Designing a minibinder against a MYLIP-A-like ligase

The target, E3 ubiquitin-protein ligase MYLIP-A-like from Clupeocephala, possibly a single domain of it: MLCHITRPDSVVMEVDVDQKANGEDCLHKVCRKLGIIEVDYFGLQFCGSKGESLWLNLRNRISQQMDNLAPCRLKLRVKFFVEPHLTLQEQTRGKFDLPYANSVW

The starting 73-residue minibinder: SEEKERVVEEIVEAAREAGLSDLVPMIYESFRRIRDVEELREMLEFVRRNAGDKRKIRLMIKAMYILAKALSQ

The target's site combines helix residues L34 and Y41, strand residues R7, S10, F42 and K75 through V78, and loop residues P8, D9, I36, E38 and F80. The binder meets it with helices 3 and 4 and a loop. All structures and outcomes here come from computation, with no laboratory measurement behind them. Each step makes replacements in the binder and is compared with the parent sequence, the best design so far.

1. Binder K62, on helix 4, rests against target W105. Is it true that K62→E would leave predicted binding unaffected? Yes, essentially. The pose shifts and the glutamate has no steady partner, suggesting that the tryptophan contact is dispensable. The parent sequence stays.

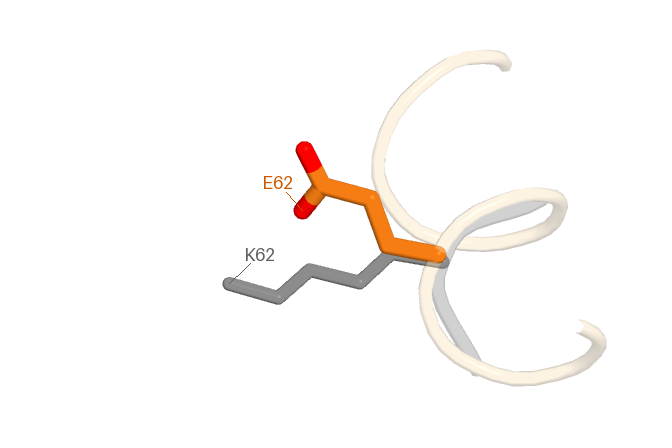
K62→E, with the old side chain gray and the new one orange; target residues would be blue, but none is close enough to draw. These views use one predicted model apiece and draw its polar contacts as dashes; the discussion ignores those that don't recur across predictions.

2. Binder L67, on helix 4, packs against target P8 and F42. Where does L67→T land relative to the parent sequence? Far below it in predicted binding. Threonine reaches the same residues in a shifted pose, and binder R49 gains a salt bridge to target E83. A short, partly polar side chain probably fills this hydrophobic spot poorly, and leucine stays.

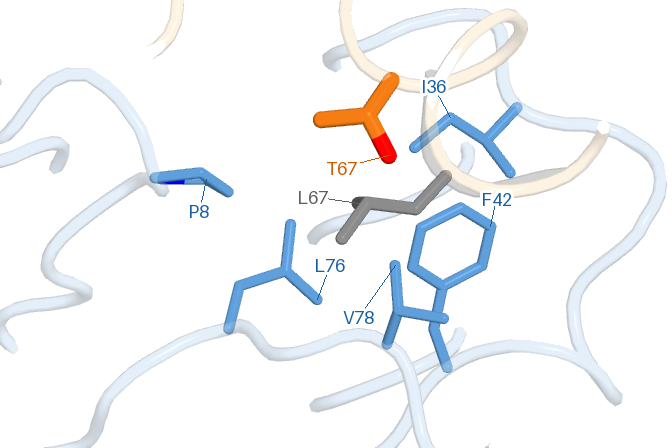
L67→T beside target P8, I36, F42, L76 and V78.

3. Binder A70, on helix 4, sits against target L34 and I36. Would A70→L be expected to raise or lower binding? Lower it sharply. Leucine keeps only I36, and binder I66 loses target E38. The helix may lie too close here to admit a larger side chain, so alanine remains.

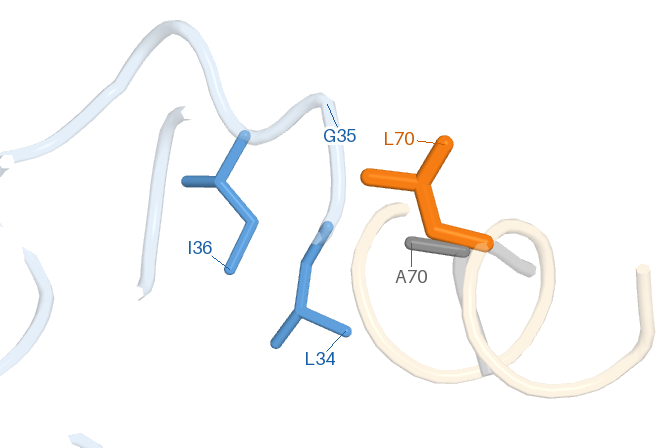
A70→L near target L34, G35 and I36.

4. Binder L71, on helix 4, makes a backbone hydrogen bond to target R7 and packs on R7 and D9. Is L71→I predicted to be affinity-enhancing, affinity-reducing or neutral? Affinity-enhancing. Isoleucine keeps those contacts while the pose shifts and binder L67 gains target L76. Branching nearer the backbone may seat the helix better. This variant becomes the parent sequence.

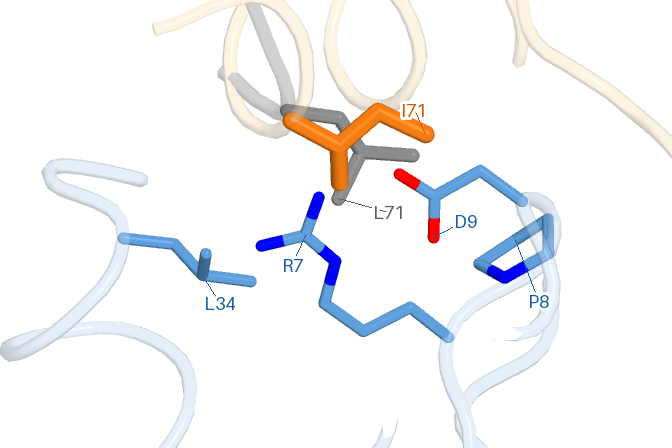
L71→I among target R7, P8, D9 and L34.

5. Binder K62 now has no steady target contact. How would modelled binding shift with K62→V? Probably not at all. Valine finds target L98 in a shifted pose, while binder M60 loses target K79. As in step 1, this position seems tolerant, and lysine stays.

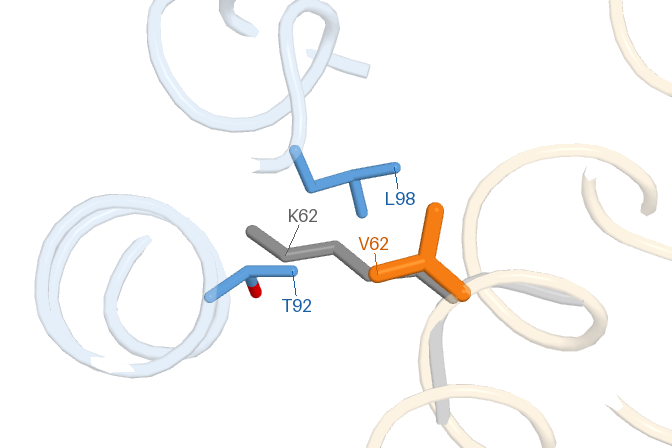
K62→V with target T92 and L98.

6. Binder F46, on helix 3, packs on target F80. On helix 4, R55 has no steady partner, I66 covers target I36, E38 and F42, and I71 holds R7 and D9. Is it true that F46→L/R55→K/I66→N/I71→V would leave predicted binding unaffected? No, it would drop steeply. L46 only grazes F80, N66 only grazes E38, and M60 loses target K79. V71 keeps its contacts and K55 remains free. Lost hydrophobic packing at 46 and 66 is a plausible cause, though neither is tested alone. The set is discarded.

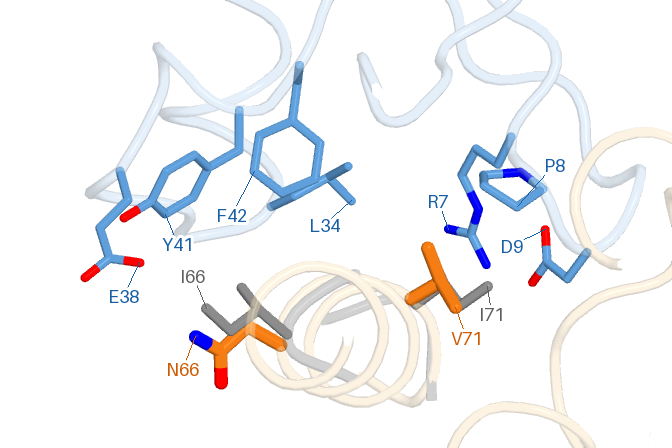
I71→V and I66→N, with target R7, P8, D9, L34, E38, Y41 and F42.

7. Binder R33, on helix 2, brushes target P8 and D9. Where does R33→F land against the parent sequence? On par, as modelled. The ring is just as peripheral, probably too distant to add packing. Binder M60 loses target K79 and L67 loses L76 at no evident cost. Arginine stays.

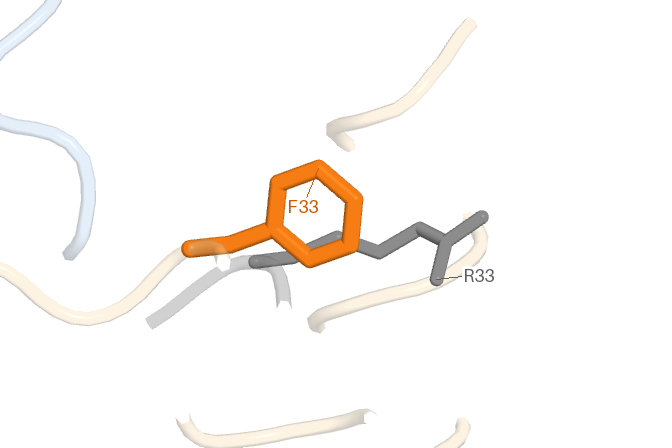
R33→F, with no target residue near enough to draw.

8. On binder helix 3, E39 packs on target R77 and F80, while E42 forms a salt bridge with R77 and also touches F80. Binder R33 is marginal and R55 is free. Would R33→H/E39→R/E42→Y/R55→T be expected to raise or lower binding? Lower it greatly. In a shifted pose, R39 hydrogen-bonds to the backbone of target P8 and V104 but brings positive charge close to R77. Y42 moves onto target V104 and W105, H33 skims D9, and T55 stays free. Binder R35 loses target P8 and D9, and binder D36 loses its salt bridge to K75. Repulsion beside a basic strand could explain this, but the replacements cannot be separated. None is kept.

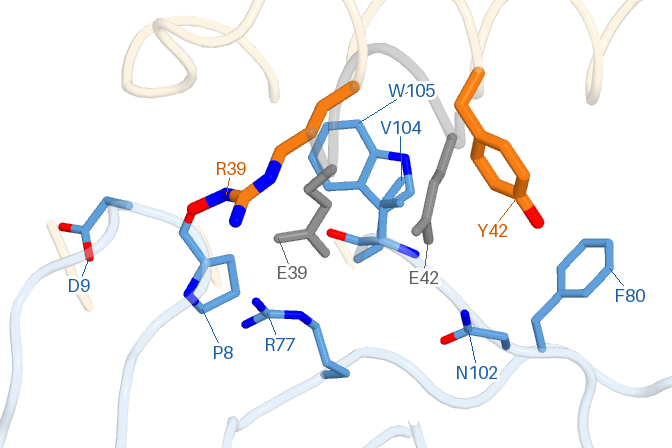
E39→R and E42→Y, with target residues including P8, R77, F80, V104 and W105.

9. Binder I71 packs on target R7 and D9, with its backbone bonded to R7. Is I71→R predicted to enhance affinity, reduce it or be neutral? To reduce it, by a wide margin. The pose moves, the hydrogen bond disappears, and arginine hardly reaches target R7 and L34. A long cation probably fits badly beside R7, so isoleucine remains.

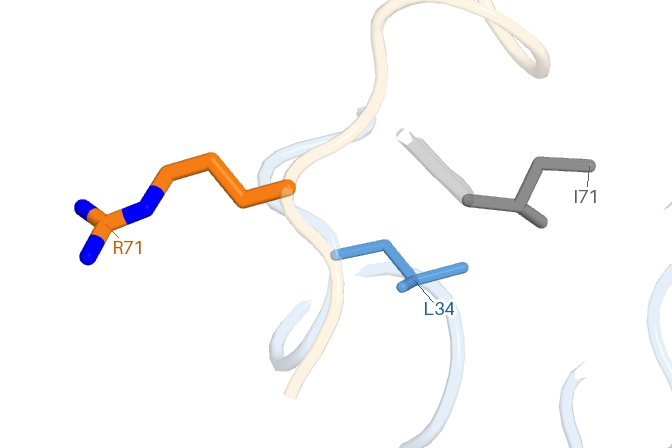
I71→R next to target L34.

10. Binder L67 now touches target P8, F42 and L76. How would modelled binding shift with L67→Y? It would weaken greatly. Tyrosine keeps those partners in a shifted pose, so contacts alone do not explain the loss. Together with step 2, this suggests a pocket suited to leucine's size and nonpolar character. Leucine stays.

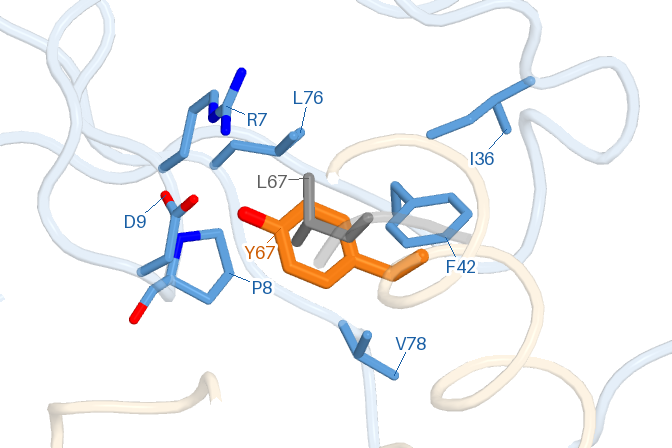
L67→Y among target residues including P8, F42, L76 and V78.

11. Binder loop residue R35 shares a backbone hydrogen bond with target P8 and packs on D9. Binder K62 is free, L67 fills its pocket and I71 holds target R7. Is it true that R35→N/K62→E/L67→E/I71→V would leave predicted binding unaffected? No, it would fall heavily. No reliable pose emerges, so new contacts are unknown. Burying a charge at 67 is a likely but unproven culprit, and the parent sequence stands.

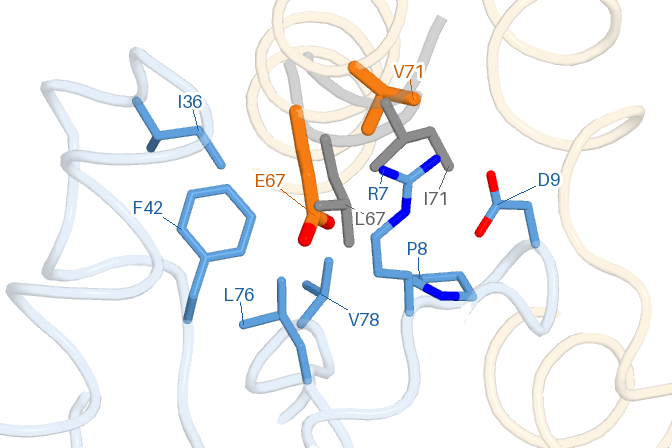
L67→E and I71→V laid onto the earlier pose, near target R7, P8, F42 and L76.

12. Binder L59, on helix 4, leans on target Y41. Where does L59→T land relative to the parent sequence? Level with it in the prediction. Threonine keeps Y41 and adds target W105, suggesting that this spot does not need a large hydrophobic group. The replacement is not adopted.

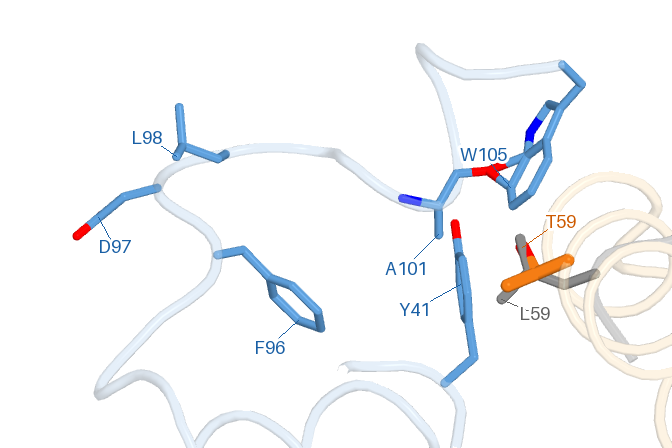
L59→T with target residues including Y41, L98 and W105.

13. Binder E42 pairs with target R77 and packs on F80. Would E42→M be expected to raise or lower binding? Neither, most likely. Methionine keeps F80, and as the pose shifts, binder E38 takes over the salt bridge to R77, perhaps compensating. E42 stays.

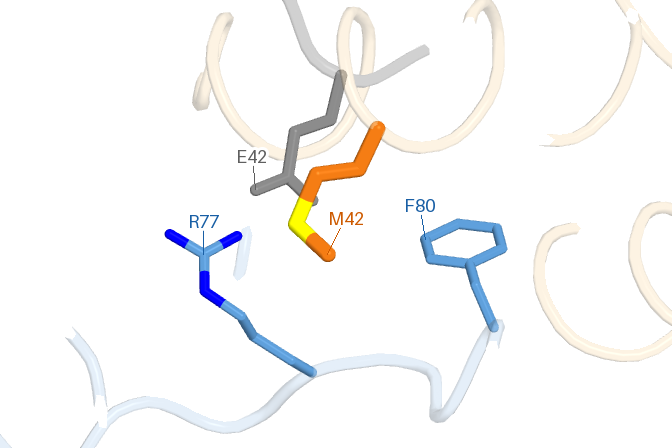
E42→M beside target R77 and F80.

14. Binder L59 still rests on target Y41. Is L59→N affinity-enhancing, affinity-reducing or neutral in the model? Neutral. Asparagine makes only faint contact with Y41, again implying that leucine's packing here contributes little. The parent sequence is unchanged.

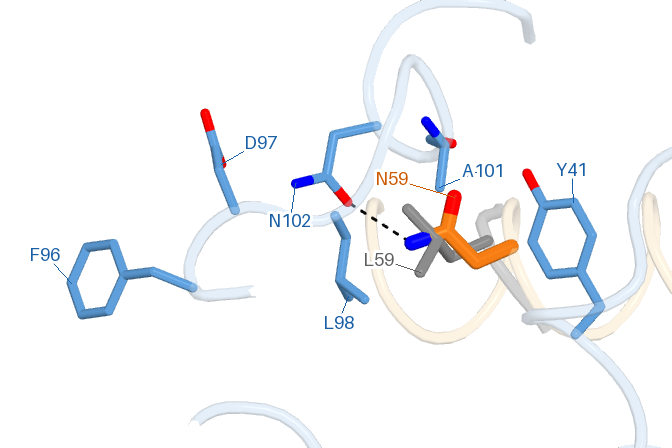
L59→N with target residues including Y41, F96 and L98.

15. Binder M64, on helix 4, packs on target V78 and F80. How would predicted binding shift with M64→Q? It would strengthen. Glutamine keeps only V78, and binder M60 loses target K79. Elsewhere, binder R35 gains target S10 and binder E39 forms a salt bridge with K75. The benefit may come from these indirect adjustments. Q64 joins the parent sequence.

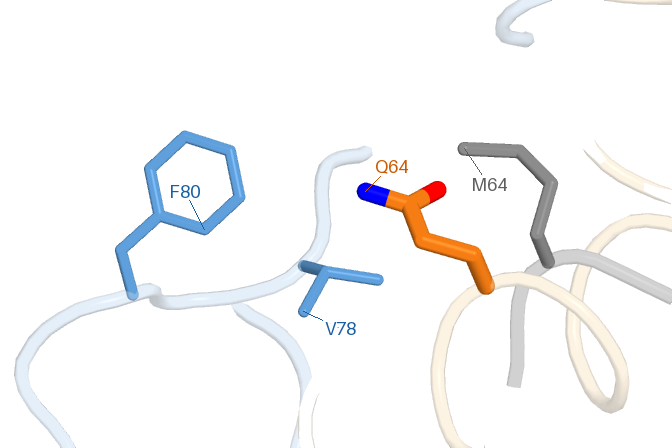
M64→Q against target V78 and F80.

16. Binder R33 brushes target P8 and D9. On helix 3, M43 grazes target R77 and F80 and R49 is free, while L59 on helix 4 packs on target Y41 and P84. Is it true that R33→K/M43→N/R49→A/L59→E would leave predicted binding unaffected? No, it would rise. N43 packs on F80, and E59 hydrogen-bonds to Y41 while still lying against it. K33 stays marginal, A49 is free, and binder R58 and K62 leave target W105. The new bond and closer packing may help, but no single replacement can be credited. All are carried forward.

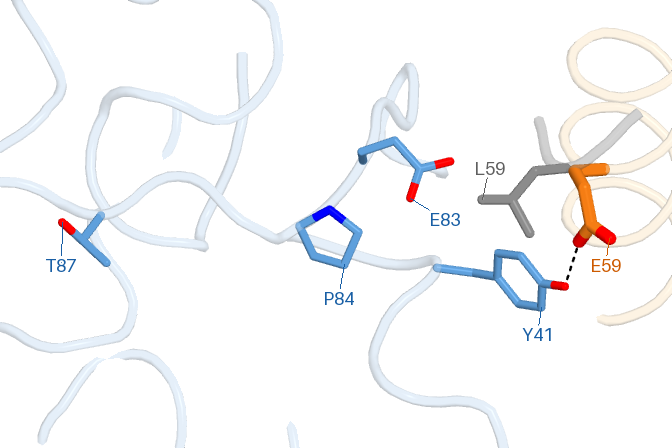
L59→E with target Y41, E83, P84 and T87.

The best design comes from step 16, combines R33→K/M43→N/R49→A/L59→E/M64→Q/L71→I, and is predicted to bind far better than the start: SEEKERVVEEIVEAAREAGLSDLVPMIYESFRKIRDVEELRENLEFVRANAGDKRKIREMIKAQYILAKAISQ

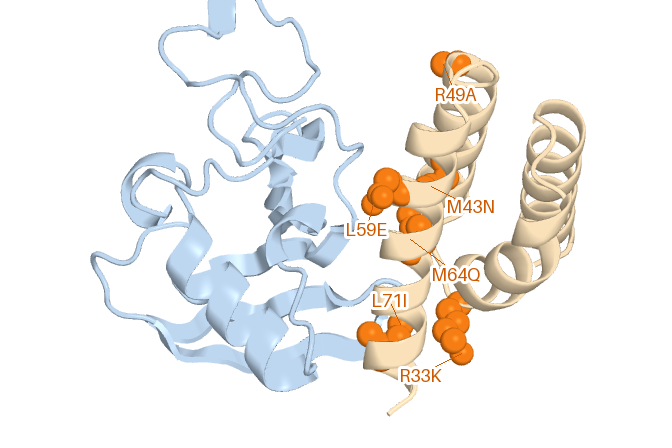
The final complex, target pale blue and binder pale orange, with side chains that differ from the start as orange spheres.

The predictions favor a closely fitted helix 4: leucine at binder 67 against target P8, F42 and L76, small alanine at 70 against I36, and isoleucine at 71, its backbone bonded to R7. Glutamine is preferred to methionine at 64, beside target V78. With less direct evidence, they support hydrophobic binder I66 over target I36 and F42, binder F46 against F80, and the R35 backbone bond to P8. Acidic binder residues at 36, 39 and 42 complement target K75 and R77, although 42 also accepts methionine.

Binder positions 33, 59 and 62 appear tolerant, with glutamate at 59 offering a hydrogen bond to target Y41. The predictions disfavor polar or oversized side chains at 67, bulk at 70, arginine at 71 and, more tentatively, positive charge facing target R77.